The target is a bacterial phosphoserine phosphatase, an enzyme that removes the phosphate from phosphoserine. The site lies near the end of its chain, on a strand and the neighbouring loops and helices. The binder is a 75-residue minibinder. All structures and outcomes here come from computation, not experiment.

Target sequence: MKIHDTIFAFDLDGTVTKQEILPVLAKELNLYDEMSLLTKLTLDGSIDFKQSFRLRVEILKSIPISRIQEIVADIQLDSNIEAFIKQNRQRCVIVTGNLDVWIAPIIKRLECVSFSSIANVDGDRLLSIQEILLKNKAIFETRNQAKKVVAIGESYNDISMFTEADLGVAFGGIHDPVDELIQVSNYVVYDGGALCNLLETL

Starting binder: MKSLSEVIKKYDLLPDTMFFRKRGNYVIASMKDKDGKTYYAIFPSEELKELRKDMSKVFPLKVADSEEEVEKYIK

In silico complex, binder last:
Amino acid sequence: MKIHDTIFAFDLDGTVTKQEILPVLAKELNLYDEMSLLTKLTLDGSIDFKQSFRLRVEILKSIPISRIQEIVADIQLDSNIEAFIKQNRQRCVIVTGNLDVWIAPIIKRLECVSFSSIANVDGDRLLSIQEILLKNKAIFETRNQAKKVVAIGESYNDISMFTEADLGVAFGGIHDPVDELIQVSNYVVYDGGALCNLLETL
Amino acid sequence: MKSLSEVIKKYDLLPDTMFFRKRGNYVIASMKDKDGKTYYAIFPSEELKELRKDMSKVFPLKVADSEEEVEKYIK
């Protein structure tokens, strides 16, 4: 039985966060060349998104999870979006392709439901990817708890959740949203405060 | 003829309250003034990228202060 009028489904990277997580990790861990190569291969079509993500996980796999979490814990969030989520925890979900164990400090800080890719771990050691999140599936499951689902995101990876959601809000907080996402969006917003004001009306 | 920048100045609008609604061949920029009143600037949908680049070079087809006015214009 549905219990909310609206649930807001937020992408994490570059939407809630003021920086994208994997680039921050690449910089802090001195892995910029490796990660840049994967970005180039993905953009030129040599590998797809899932292959790119699996390779990035392999590169980062040797680093203790706790070390990665220390870096991730310091990533700045948009203050307006963070406040909105904290004030509306039961009506907000995070939908991210990133690994649960890496983003855990941010999810703990937000205190709302999240859908993420899932890691197999042994203590502080990342073993493998158990599951890569399909964002449209997360939206499909969220629809069971609300009359309306609003998706918020910026990138190619958000197209599937926008298509499944009732409304799409393309948000350009740190990067302009990709044209393909704007094409399937109902709204476009570039400021976190303006975003939250809009969401209050939906 | 007023640009979006001139409309913002004329009505003391707050650009950090701006969001865009897509409706058919139009995009509608909503902004609030300092008193919380909402104004709407209507553009052809293809102008969204230019709006992002330079608000002094895009000219609204219509400026409205109610949803009813917007709906009448875009129908």
């Amino acid at each position: 039985m549905k219990i909310h009028d609206t649930i807001f489904a937020f992408d994490l990277d570059g939407t809630v966060t003021k920086q994208e997580i994997l680039p921050v990790l690449a910089k802090e861990l001195n892995l910029y060349d490796e990660m840049s190569l994967l970005t180039k291969l993905t953009l030129d079509g040599s590998i797809d998104f899932k292959q790119s993500f699996r390779l990035r996980v392999e590169i980062l796999k040797s680093i203790p999870i706790s070390r990665i979490q220390e870096i991730v814990a310091d990533i700045q969030l948009d203050s307006n979006i963070e406040a909105f989520i904290k004030q509306n925890r039961q009506r907000c979900v995070i939908v991210t392709g990133n690994l649960d164990v890496w983003i855990a400090p941010i999810i703990k800080r937000l205190e709302c439901v999240s859908f993420s890719s899932i890691a197999n771990v042994d203590g502080d050691r990342l073993l493998s990817i158990q599951e890569i999140l399909l964002k449209n599936k997360a939206i499909f499951e969220t629809r069971n708890q609300a009359k309306k689902v609003v998706a918020i995101g910026e990138s190619y990876n958000d197209i599937s959740m926008f298509t499944e959601a009732d409304l799409g809000v393309a948000f350009g907080g740190i990067h302009d949203p990709v044209d393909e996402l704007i094409q399937v969006s109902n709204y476009v917003v570039y400021d976190g405060g303006a975003l939250c004001n809009l969401l209050e009306t939906l | 003829m007023k640009s979006l920048s001139e409309v913002i100045k004329k009505y003391d609008l707050l650009p950090d309250t701006m969001f865009f609604r897509k409706r058919g061949n139009y995009v509608i920029a909503s902004m609030k003034d300092k008193d919380g009143k909402t104004y709407y600037a209507i553009f052809p949908s293809e102008e969204l990228k230019e709006l992002r680049k330079d608000m002094s070079k895009v000219f609204p087809l219509k400026v409205a202060d109610s949803e009813e006015e917007v709906e009448k214009y875009i129908k």

The binder's first strand pairs with the target's backbone at Asn186 and Val188, while its second helix lies near the target's Asp176 and Asp179. Below, residues numbered up to 75 are the binder's, and higher numbers are the target's. Each design is built on the current lead, initially the starting binder, and compared with it.

How is Asp16→His/Phe20→Tyr/Arg21→Leu/Leu48→Phe predicted to fare? Loop residue Asp16 grazes Asp191 and Ala194. On the strand, Phe20 rests against Val188 and Tyr190, and Arg21 against Tyr187. Leu48, on the helix, touches Val188.

Result: It fares worse. The new residues keep the same partners, and both Phe48 and the unchanged Lys22 now pack against Ile182, so the contacts do not explain the decline.

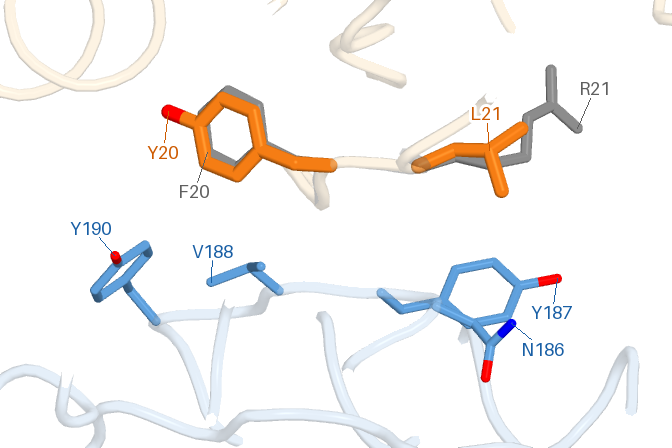
Phe20→Tyr and Arg21→Leu beside Tyr187, Val188 and Tyr190, with old side chains gray, new ones orange and target residues blue. Here and below, any dashes link polar atoms that lie close in one sampled model; the text counts only contacts that most of the models share.

Predicted gain, loss or no change from Phe19→Ala/Leu48→Ile? Phe19, on the strand, covers Tyr187, Val189 and Leu198, and Leu48 meets Val188.

Result: A large loss. Ile48 still meets Val188, but Ala19 only brushes Val188 and Val189. A methyl group is probably too small for this hydrophobic patch, though the Ile48 change may contribute.

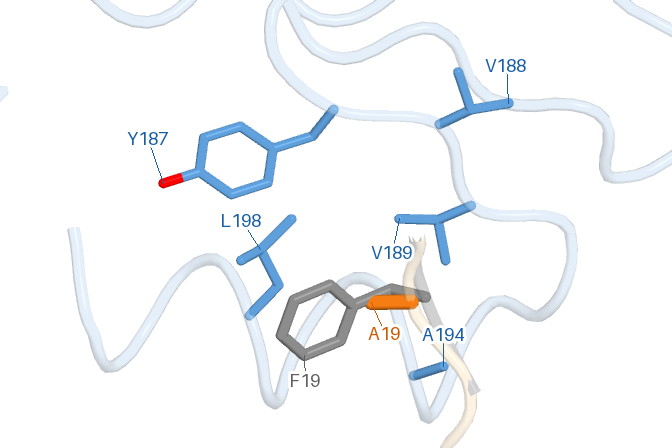
Phe19→Ala near Tyr187, Val189 and Leu198.

Does predicted binding survive Arg21→Leu/Arg52→Leu intact? Arg21 lies against Tyr187. Arg52, on the helix, forms a salt bridge with Asp176 and leans on Tyr190.

Result: No, it weakens sharply. Both leucines keep their tyrosine contacts, but the salt bridge disappears. That lost charge pair is the likelier cause, although the changes are not tested separately.

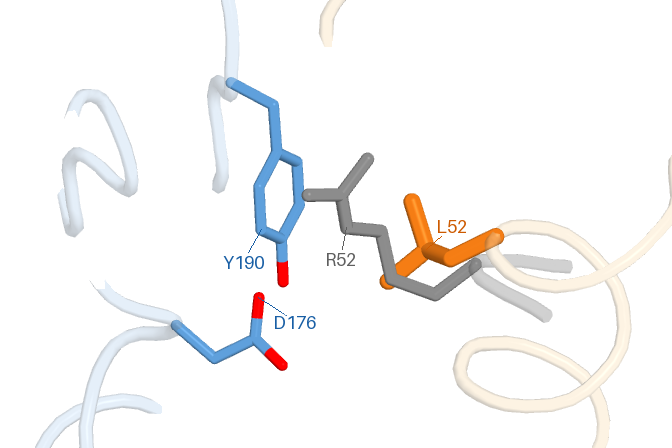
Arg52→Leu beside Asp176 and Tyr190.

Following Phe19→Asp/Lys49→Glu, how does the binder compare with the current lead? Phe19 sits on the hydrophobic patch, and Lys49, on the helix, makes a salt bridge with Asp179.

Result: It is predicted to bind far worse, and no reliable binding pose emerges. In the earlier arrangement, one carboxylate would face nonpolar side chains and the other would repel Asp179. Either could be costly.

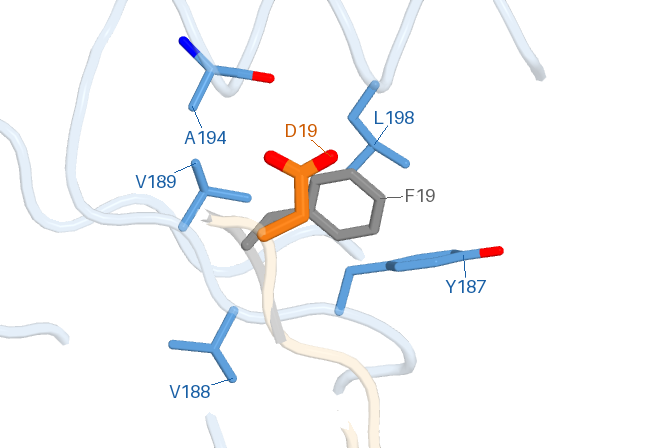
Phe19→Asp near Tyr187, Val189 and Leu198, with the variant overlaid on the earlier pose.

What happens to modelled binding with Lys22→Asn/Leu48→Arg? Lys22 hydrogen-bonds to the backbone of Ile182 and Gln183, and its own backbone pairs with Asn186. Leu48 rests on Val188.

Result: It gets much weaker. Asn22 keeps the strand pairing and bonds to the backbone of Ile182 and Ser185, while Arg48 touches Ile182 instead of Val188. A charged group may be a poor substitute for leucine between these nonpolar residues.

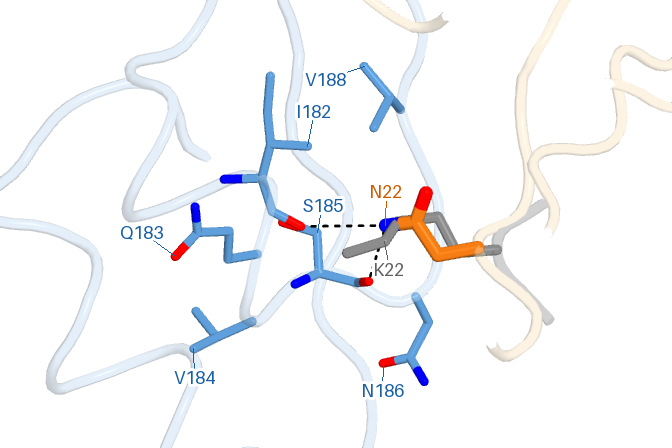
Lys22→Asn beside the stretch from Ile182 to Asn186, and Val188.

How is Asp16→Glu/Lys22→Glu/Leu48→Ile/Lys49→Glu expected to fare? Asp16 skims Asp191 and Ala194, Lys22 bonds to the target's backbone, Leu48 touches Val188, and Lys49 pairs with Asp179.

Result: It fares far worse, and its placement on the target is uncertain. Turning two lysines into glutamates plausibly sets up repulsion at a site with several aspartates, but no single change can be blamed.

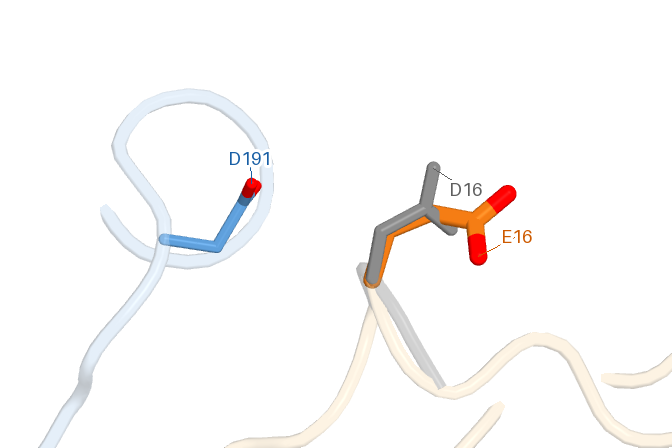
Asp16→Glu near Asp191, with the variant overlaid on the earlier pose.

Is Arg21→Glu/Lys22→Ile a computed gain, a loss or neither? Arg21 packs against Tyr187, and Lys22 bonds to the backbone of Ile182, Gln183 and Asn186.

Result: A gain, and this design becomes the current lead. Glu21 still lies against Tyr187. Ile22 gives up the bonds to Ile182 and Gln183, keeps the pairing with Asn186 and adds packing on Val188. Isoleucine suits strands and offers a nonpolar surface, which may help, but the credit belongs to the pair. In this lead, Leu48 touches Ile182 as well as Val188.

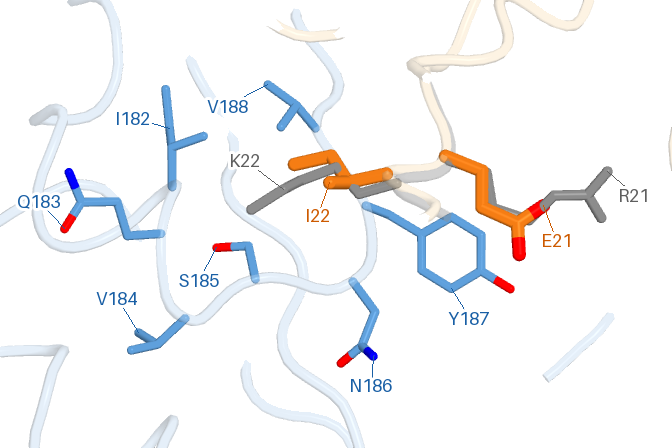
Arg21→Glu and Lys22→Ile near Ile182, Asn186, Tyr187 and Val188.

Does modelled binding hold up under Phe19→Pro/Phe20→Leu/Glu21→Gln/Leu48→Ile? Phe19 covers the hydrophobic patch, Phe20 spans Val188 and Tyr190, Glu21 meets Tyr187, and Leu48 contacts Ile182 and Val188.

Result: No, it weakens. Pro19 hardly reaches the target, Leu20 loses Tyr190 while keeping Val188, and Ile48 only grazes Ile182 and Tyr190. Gln21 stays on Tyr187. A new contact between Thr17 and Ala194 apparently cannot make up for the thinner packing.

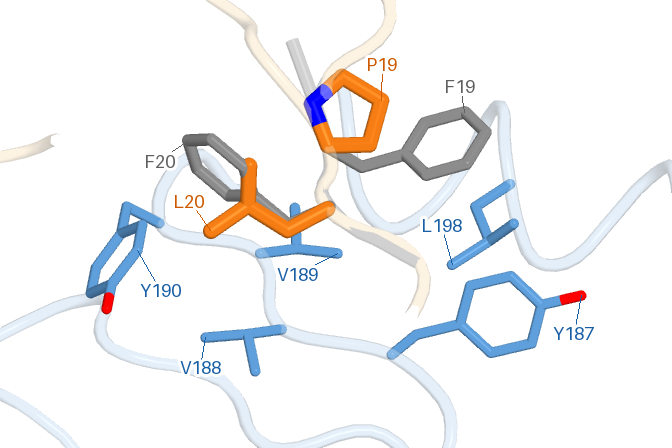
Phe19→Pro and Phe20→Leu along Tyr187 to Tyr190, with Leu198.

After Asp16→Ser/Phe19→Ile/Ile22→Tyr/Leu48→Met, how does the binder compare with the current lead? Asp16 brushes Asp191 and Ala194, Phe19 occupies the patch, Ile22 touches Val188, and Leu48 touches Ile182 and Val188.

Result: It is predicted to bind comparably, so the lead stays. Ser16 remains peripheral, and Ile19 keeps Val189 and Leu198 without Tyr187. Tyr22 packs on Ile182 and Met48 on Val188, so both target residues stay covered. Arg52 leaves Tyr190 and picks up Ile182, a salt bridge with Asp179 and a bond to the backbone of Pro177. These shifts may balance out.

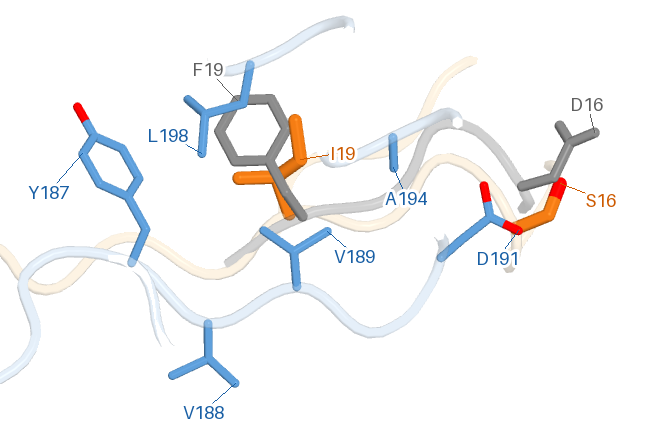
Phe19→Ile and Asp16→Ser near Val189, Asp191, Ala194 and Leu198.

What happens to predicted binding with Phe19→Val/Glu21→Met? Both old residues touch Tyr187, and Phe19 also reaches Val189 and Leu198.

Result: It is roughly unchanged, and neither change is kept. Val19 holds Val189 and Leu198, Met21 lies on Tyr187, and Ile22 adds packing against Asn186. As with Ile19, a branched hydrophobic side chain seems able to stand in for the ring.

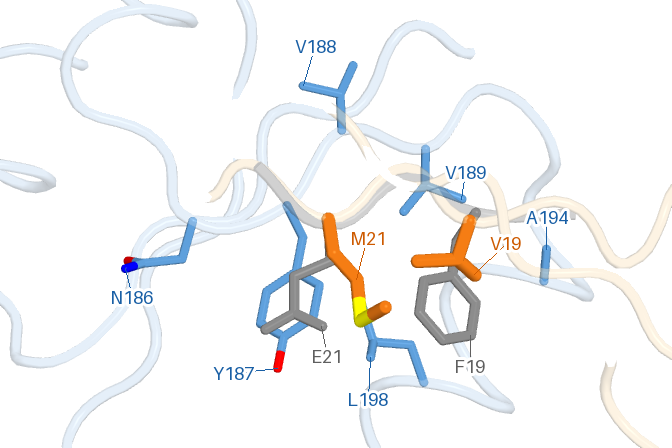
Phe19→Val and Glu21→Met near Tyr187, Val189 and Leu198.

How does Asp16→Ser/Phe19→Trp/Val27→Leu/Asp33→Asn fare in the prediction? Asp16 skims Asp191 and Ala194, and Phe19 covers Tyr187, Val189 and Leu198. Val27 and Asp33, on the second strand, have no lasting target contact.

Result: It fares better, and all four changes pass into the new current lead. Trp19 meets the same partners, and its larger ring may cover them more fully. Ser16 stays marginal, and Leu27 and Asn33 still make no lasting contact. Tryptophan is a plausible source of the gain, but it is not tested alone.

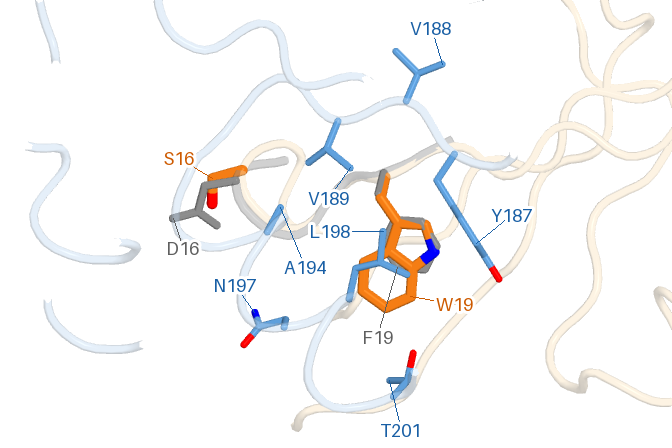
Phe19→Trp and Asp16→Ser with Tyr187, Val189, Ala194 and Leu198.

Expected gain, loss or no change from Lys49→Glu/Arg52→Tyr? Lys49 pairs with Asp179, while Arg52 pairs with Asp176 and rests on Tyr190.

Result: A large loss. Glu49 has no stable partner, and Tyr52 keeps only Tyr190. With both salt bridges gone, the aromatic contact seems a poor replacement for complementary charge.

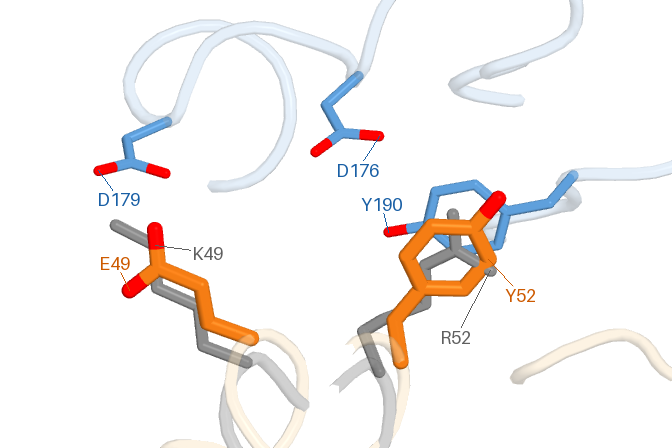
Lys49→Glu and Arg52→Tyr with Asp176, Asp179 and Tyr190.

Does computed binding come through Asp12→Asn/Met55→Ser intact? Both old residues sit in loops without steady target contact.

Result: Yes, it is about the same, and the lead stands. The replacements also stay off the interface, which probably explains the lack of effect.

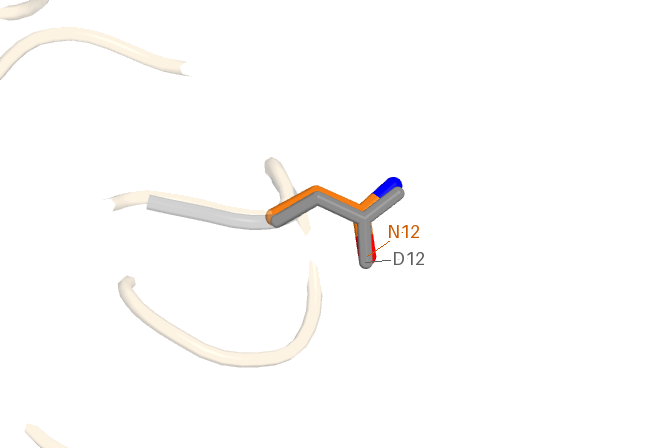
Asp12→Asn, with no target residue near enough to show.

Following Trp19→Phe/Phe20→Arg/Glu21→Gly/Leu48→Tyr, how does the binder compare with the current lead? Trp19 covers the patch, Phe20 lies on Val188 and Tyr190, Glu21 on Tyr187, and Leu48 on Ile182 and Val188.

Result: It is predicted to bind much worse, with no dependable pose. Phe19 serves in earlier leads, so the other changes are more suspect. Arg20 would put charge against Val188, glycine could loosen the strand, and Tyr48 may crowd the interface.

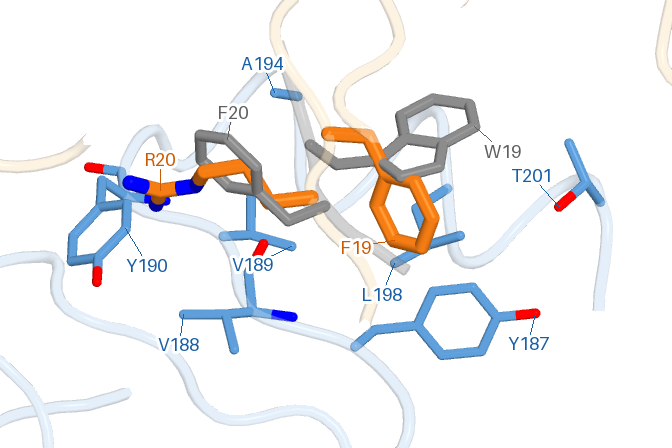
Trp19→Phe and Phe20→Arg near Tyr187 to Tyr190 and Leu198, with the variant overlaid on the earlier pose.

What happens to expected binding with Phe20→Tyr/Glu21→Arg? Phe20 pairs with the backbone of Val188 and packs on Val188 and Tyr190. Glu21 lies against Tyr187.

Result: It gets weaker. Every partner is retained, so the contacts give no reason. Both designs containing Tyr20 lose ground, but this one also undoes part of an earlier favorable pair, leaving the cause open.

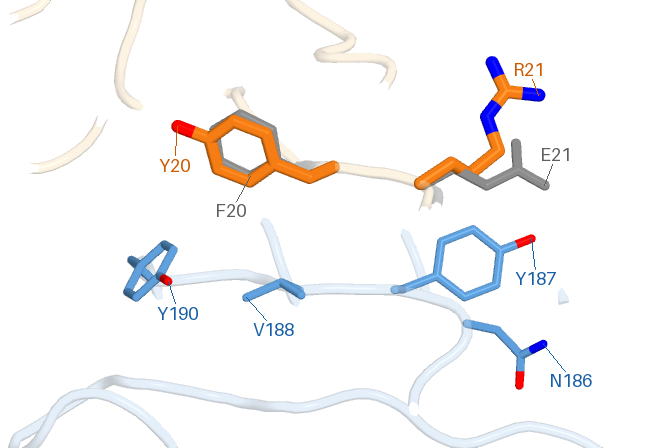
Phe20→Tyr and Glu21→Arg beside Tyr187, Val188 and Tyr190.

The best design overall carries Asp16→Ser/Phe19→Trp/Arg21→Glu/Lys22→Ile/Val27→Leu/Asp33→Asn. It is predicted to bind better than the starting binder, and its interface is modelled with confidence.

Final binder: MKSLSEVIKKYDLLPSTMWFEIRGNYLIASMKNKDGKTYYAIFPSEELKELRKDMSKVFPLKVADSEEEVEKYIK

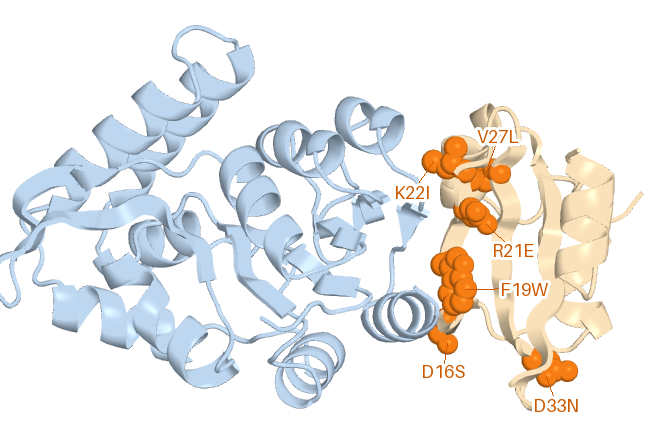
The final complex, with the target pale blue, the binder pale orange and side chains that differ from the start as orange spheres.

What does this target want from a binder? The predictions favor a strand whose positions 20 and 22 pair with the backbone of Val188 and Asn186, backed by hydrophobic side chains. Position 19 should cover Val189 and Leu198: tryptophan appears in the best design, and phenylalanine, isoleucine and valine are tolerated. Phenylalanine is preferred at 20, against Val188 and Tyr190. Glu21 and Ile22 are favored together, though methionine at 21 and tyrosine at 22 appear in comparable designs.

On the helix, the predictions favor leucine at 48 against Ile182 and Val188, with methionine a possible alternative, and positive charges at Lys49 and Arg52 facing Asp179 and Asp176. Every design that replaces either charged residue fares far worse. With the caution that all changes come in combinations, the predictions also argue against alanine, proline or aspartate at 19, arginine at 20 or 48, and glycine at 21.